# A nanobody against a bacterial Nif11 domain-containing protein

Target sequence: MDIKAKIEELVKKAQTDKNFAANFAANPIKAIKDAMGINLPDDQLNAIVAGVKTKLNLDKASGLLGSAAKKLF

Starting nanobody: QVQLVESGGGLVQAGGSLRLSCAASGSISSFYVTGWYRQAPGKQRELVAAIIYNEYIMYADSVKGRFTLSRDNAKNTVYLQMNSLKPEDTAVYYCNVRNSREYWGQGTQVTVSS

Structure prediction before any mutation:
């Protein structure tokens, strides 16, 4: 699994898909599992969650955060 | 329990370089996130750079191309190479690592003179 590619994919989804953004805010591990359709070891899932949150924070600072993702802050 | 000790800060002329080090008292290979934040007086703490799962490195736009984040798992140490420093980079720099818990160092002052 390419962690970078998956994080970037999920960030785009959080920016554009209101349902995914809401699910990620409520239960990020479940949201990622549902969106990816596969199981991963817990350490990889937690790393993906951290990466998505980190990238969204950087996008917010750069003025790139869409309304779908605002609930994460 | 993990303790983090930053070093390498100091006073440097604009255009100069510094290398910050963060030595951890335990293994850093188990952390999902390893990185550096900074806080200038009167400002909020901001992310500078992070490594996710020892593979994906992210930088704040303001430091891209000038700063390089790396880690040495054998030495349990995280590095921030800061080149082409600007007065705007003046801040206290904090090392941060995360797994189920989050750990911070006490900070190291970086001052860039014009």
């Amino acid at each position: 699994m390419d962690i970078k590619a998956k994080i970037e994919e999920l960030v785009k989804k959080a920016q554009t898909d209101k349902n995914f953004a809401a699910n990620f805010a409520a239960n990020p591990i479940k949201a990622i599992k549902d969106a990816m359709g596969i199981n991963l070891p817990d350490d990889q899932l937690n790393a993906i969650v951290a990466g998505v949150k980190t990238k969204l924070n950087l996008d917010k600072a750069s003025g790139l955060l869409g309304s779908a993702a605002k609930k994460l802050f | 329990q993990v303790q983090l000790v930053e070093s390498g800060g100091g006073l440097v002329q604009a255009g100069g370089s510094l290398r910050l080090s963060c030595a951890a008292s335990g293994s850093i290979s188990s952390f999902y996130v390893t990185g550096w934040y900074r806080q200038a007086p009167g400002k909020q703490r901001e992310l500078v750079a992070a490594i996710i799962y020892n593979e994906y490195i992210m930088y704040a736009d303001s430091v891209k191309g000038r700063f390089t984040l790396s880690r040495d798992n054998a030495k349990n140490t995280v590095y921030l190479q800061m080149n082409s420093l600007k007065p705007e980079d003046t801040a206290v720099y904090y090392c941060n690592v995360r797994n189920s818990r989050e750990y911070w160092g006490q900070g190291t002052q970086v001052t860039v003179s014009s």

The site is a helical surface of the target, with small residues (Ala47, Ala50, Gly51), hydrophobic ones (Ile3, Ile7, Leu58) and polar ones such as Glu8 and Thr54. The nanobody meets it through CDR1, CDR2 and framework residues Leu47 and Asp61. Numbering is sequential along each chain, not an antibody scheme.

All structures and binding effects here are computed, not measured, and may be mistaken. Each variant is compared with the template, the best design up to that point. Substitutions always refer to the nanobody.

## Y53V and Y56H

With Y53V and Y56H in CDR2, predicted affinity decreases sharply. In the template, Tyr53 lies against target Ile3, Asp43, Gln44 and Ala47, hydrogen-bonding to Asp43. Tyr56 covers target Lys4, Ile7 and Glu8, hydrogen-bonding to Glu8. The variant has no reliable binding pose, perhaps because both replacements are smaller and lack the hydroxyl.

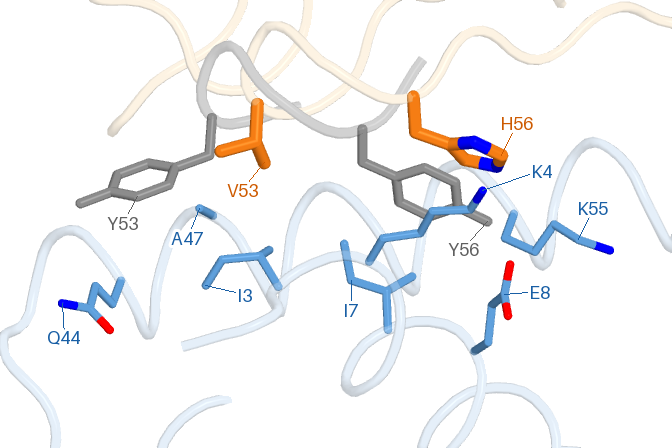
Y53V and Y56H near target Ile3, Ile7, Glu8 and Ala47, with old side chains gray, new ones orange and target residues blue. These views use one predicted model apiece and draw its polar contacts as dashes; only those that persist from model to model count as bonds in the text.

## A50V and M58L

Predicted affinity increases with A50V and M58L, both in CDR2. Ala50 has no persistent contact, whereas valine grazes target Thr54. Leucine keeps methionine's contacts with target Thr54, Lys55 and Leu58 but gives up Gly51. Its lower flexibility may help, though the two effects cannot be separated. Both substitutions enter the template.

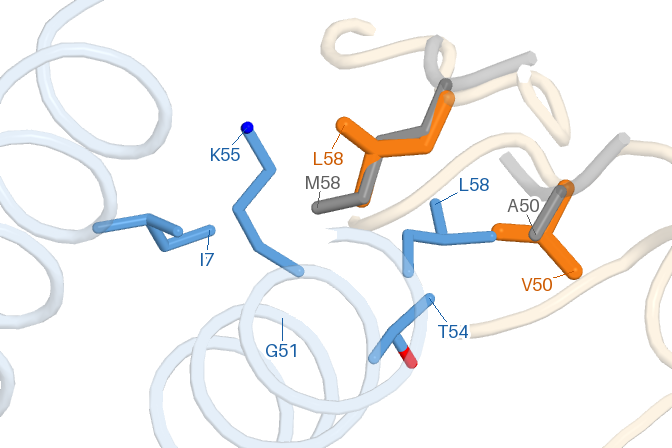
A50V and M58L beside target Gly51, Thr54, Lys55 and Leu58.

## V33Y and N54E

Combining V33Y in CDR1 with N54E in CDR2 increases predicted affinity. Val33 only brushes target Ala50, while tyrosine rests against it and hydrogen-bonds to target Thr54. Nanobody position 54 has no lasting contact either way. The tyrosine is the more visible explanation, but this pair does not isolate it. Both are carried forward.

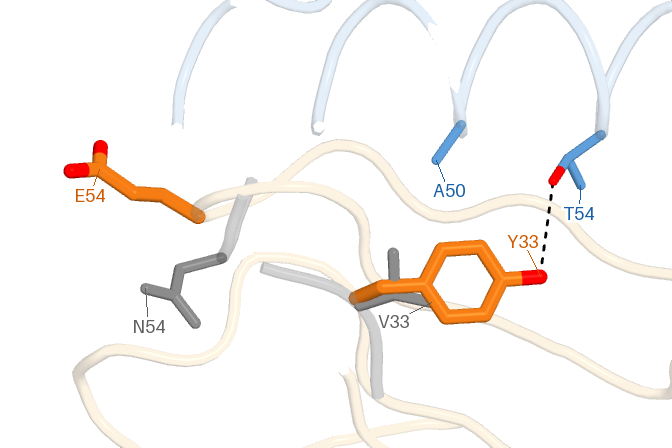
V33Y and N54E, with target Ala50 and Thr54.

## L58E and Y59I

The CDR2 pair L58E and Y59I brings a large decrease in predicted affinity. Glutamate keeps leucine's contacts with target Lys55 and Leu58 but loses Thr54, and nanobody Tyr56 no longer packs against Glu8. Position 59 skims target Leu58 before and after. A carboxylate may be poorly suited to this partly nonpolar patch, despite the nearby lysine.

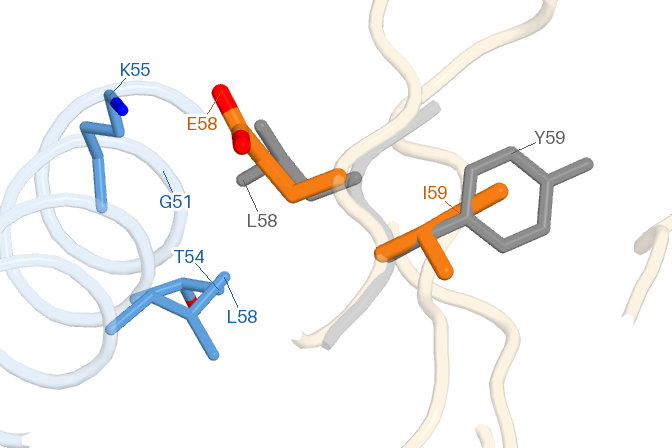
L58E and Y59I near target Thr54, Lys55 and Leu58.

## Y33V and I52Y

When Y33V accompanies I52Y in CDR2, predicted affinity decreases steeply. Valine cannot supply Tyr33's hydrogen bond to target Thr54, and a bulky ring replaces the isoleucine touching target Ala47. No dependable pose emerges, and either change could be responsible.

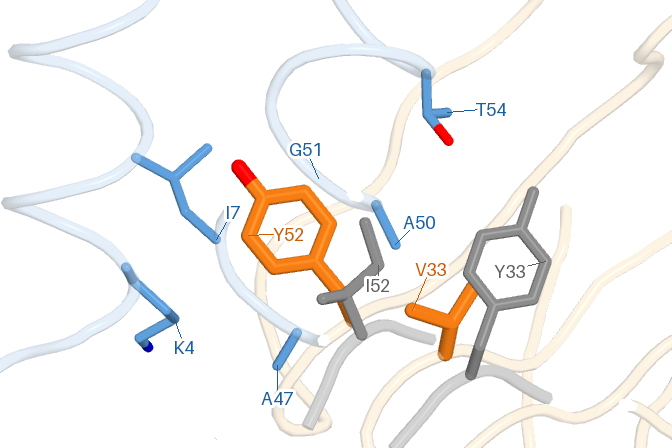
Y33V and I52Y near target Ala47, Ala50 and Thr54.

## V50A and I52Y

Pairing V50A with I52Y also decreases predicted affinity greatly and leaves the pose uncertain. Val50 has only a glancing contact with target Thr54, and the starting design accommodates alanine there. Suspicion therefore falls on Tyr52, which may not fit against target Ala47 as isoleucine does.

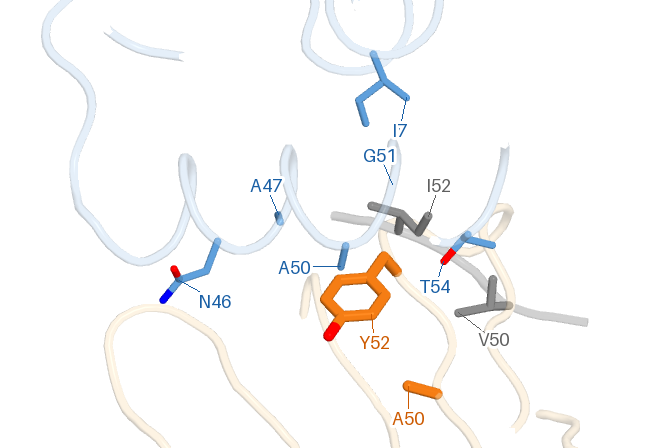
V50A and I52Y near target Ala47, Gly51 and Thr54.

## E55D

Predicted affinity increases with E55D, which shortens a CDR2 side chain while keeping its charge. Neither residue holds a steady target contact, although nanobody Tyr32 gains one with target Ala50. A subtle loop adjustment is possible, but direct contacts do not explain the result. Asp55 joins the template.

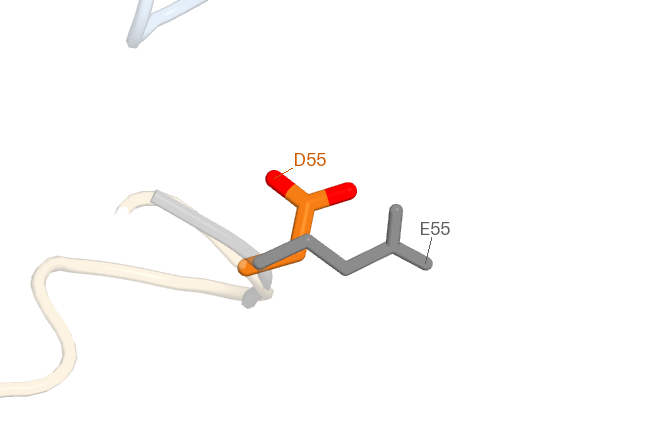
E55D, with no target residue close enough to be drawn.

## Y56K

Y56K alone causes a large decrease in predicted affinity, with no credible pose. Lysine might seem a good partner for target Glu8, but tyrosine both hydrogen-bonds to that residue and covers target Lys4 and Ile7. A flexible cation probably replaces this packing poorly, and Lys4 may repel it.

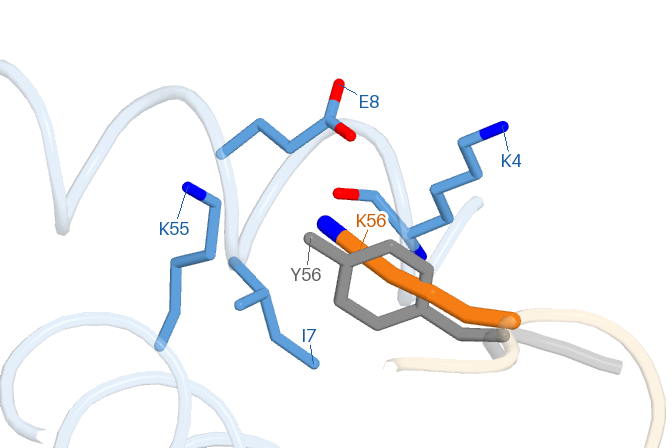
Y56K laid onto the template's pose, with target Lys4, Ile7 and Glu8.

## Y56I and L58Y

For Y56I with L58Y, predicted affinity decreases. Ile56 touches target Ile3 and Lys4, abandoning Ile7 and the hydrogen bond to Glu8. Tyr58 meets the same residues as leucine, and nanobody Ile52 gains contact with target Thr54. That gain apparently does not make up for what is lost.

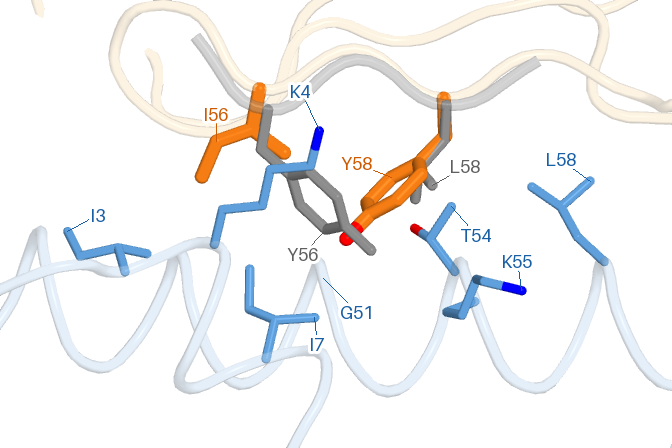
Y56I and L58Y near target Ile3, Lys4, Thr54 and Leu58.

## Y32M

Predicted affinity decreases sharply with Y32M in CDR1. Tyrosine spans target Asn46, Ala47 and Ala50, whereas methionine touches Asp43 and Asn46 and leaves both alanines. Small side chains expose a shallow helical surface, which a flat ring probably covers better than a flexible chain.

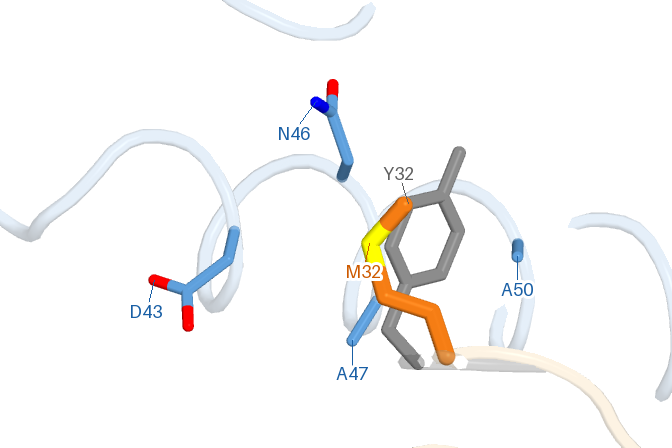
Y32M beside target Asp43, Asn46, Ala47 and Ala50.

## Y32D and I52Y

Together, Y32D and I52Y decrease predicted affinity greatly, and no reliable pose remains. Aspartate puts a short, charged group where Tyr32 covers the target's alanines. Ile52 lies against target Ala47 and Gly51 in this template, so a ring may crowd the helix backbone. Both changes are plausible causes.

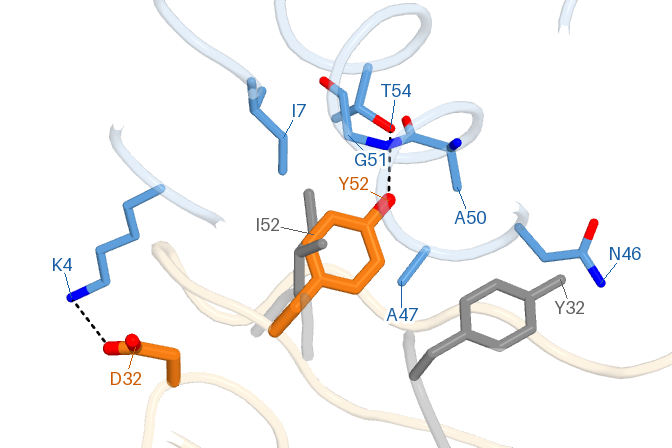
Y32D and I52Y near target Asn46, Ala47, Ala50 and Gly51.

## Y56R

With Y56R, predicted affinity decreases steeply and the pose is again unresolved. Arginine has a planar tip and can donate hydrogen bonds, yet it evidently does not reproduce tyrosine's fit against target Lys4, Ile7 and Glu8. As with lysine, an opposite charge to Glu8 seems insufficient.

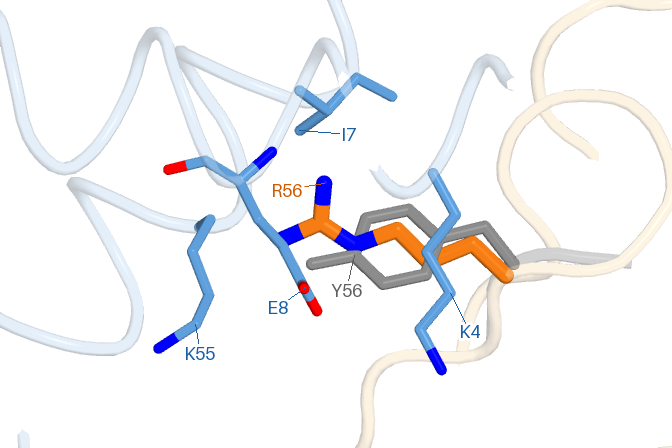
Y56R laid onto the template's pose, with target Lys4, Ile7 and Glu8.

## Y53E and L58R

A large decrease in predicted affinity follows Y53E and L58R. In this template, Tyr53 contacts target Ile3, Gln44 and Ala47, with its hydrogen bond going to Gln44. Glutamate would bring negative charge near target Asp43, and arginine positive charge near Lys55, where leucine packs. Without a trustworthy pose, these repulsions remain conjecture.

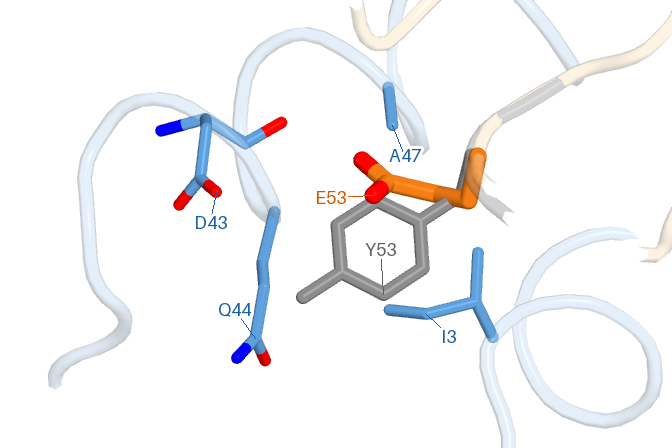
Y53E laid onto the template's pose, with target Ile3, Asp43, Gln44 and Ala47.

## L58F and Y59S

L58F with Y59S decreases predicted affinity. Phenylalanine retains leucine's contacts and adds target Gly51, while nanobody Ile52 picks up target Ala50. Serine, like Tyr59, only grazes target Leu58. The contacts do not account for the decrease, a reminder that touching more residues need not mean fitting better.

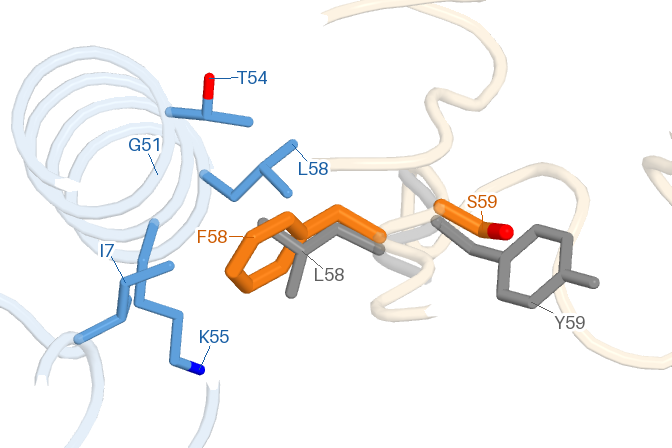
L58F and Y59S near target Gly51, Thr54, Lys55 and Leu58.

## V50L and Y59F

Predicted affinity decreases greatly with V50L and Y59F. Leu50 packs more fully against target Thr54 than valine does, and position 59 keeps its marginal contact with target Leu58. However, nanobody Tyr56 loses its hydrogen bond to Glu8, suggesting that one or both substitutions shift CDR2.

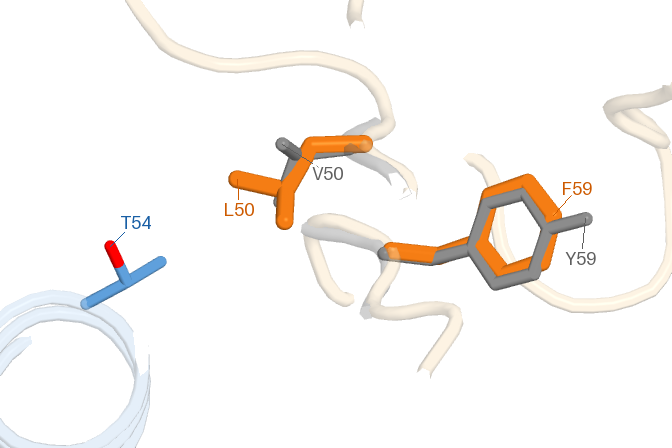
V50L and Y59F, with target Thr54.

## Y33I

On its own, Y33I decreases predicted affinity. Isoleucine preserves the contact with target Ala50 but cannot hydrogen-bond to Thr54. This single substitution isolates the value of Tyr33 and suggests that its reach and hydroxyl add something beyond nonpolar packing.

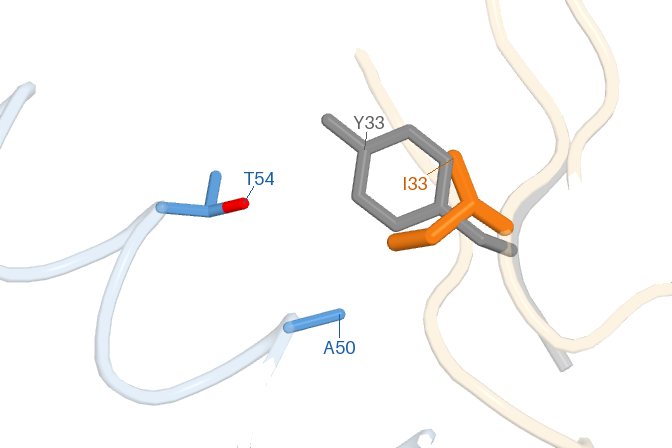
Y33I beside target Ala50 and Thr54.

## The final design

The best design carries V33Y, A50V, N54E, E55D and M58L. Its predicted affinity is far higher than that of the starting nanobody, and its interface is modelled with confidence.

Final sequence: QVQLVESGGGLVQAGGSLRLSCAASGSISSFYYTGWYRQAPGKQRELVAVIIYEDYILYADSVKGRFTLSRDNAKNTVYLQMNSLKPEDTAVYYCNVRNSREYWGQGTQVTVSS

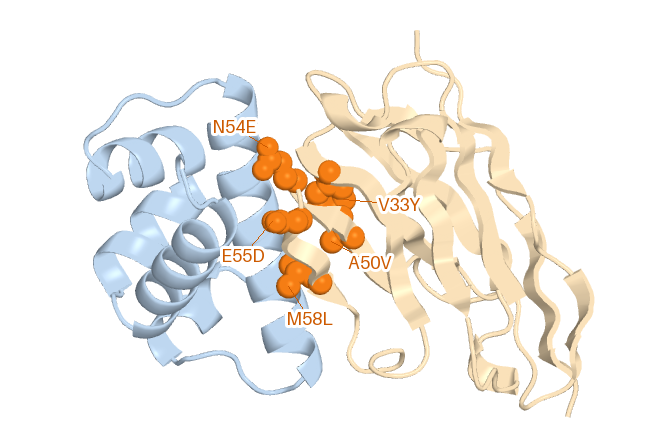
The final complex, with the target pale blue, the nanobody pale orange and side chains that differ from the start as orange spheres.

## What this target wants

The predictions favor tyrosines spread across the helices. Nanobody Tyr32 covers target Asn46, Ala47 and Ala50, while Tyr33, Tyr53 and Tyr56 combine packing with hydrogen bonds to target Thr54, Gln44 and Glu8, respectively. Single substitutions support positions 32, 33 and 56; the evidence for 53 comes only from pairs.

Alongside these rings, the models favor modest aliphatic side chains: Val50 near target Thr54, Ile52 against Ala47 and Gly51, and Leu58 against Thr54, Lys55 and Leu58, although each is tested only in pairs. Framework Leu47 and Asp61 complete the interface at target Leu58 and Ser62. Away from direct contact, aspartate is preferred to glutamate at position 55.

The predictions argue against trading packing residues for charged ones, even beside an opposite charge. They also caution against rings at nanobody positions 52 and 58, and against changes that disturb Tyr56's hold on target Glu8.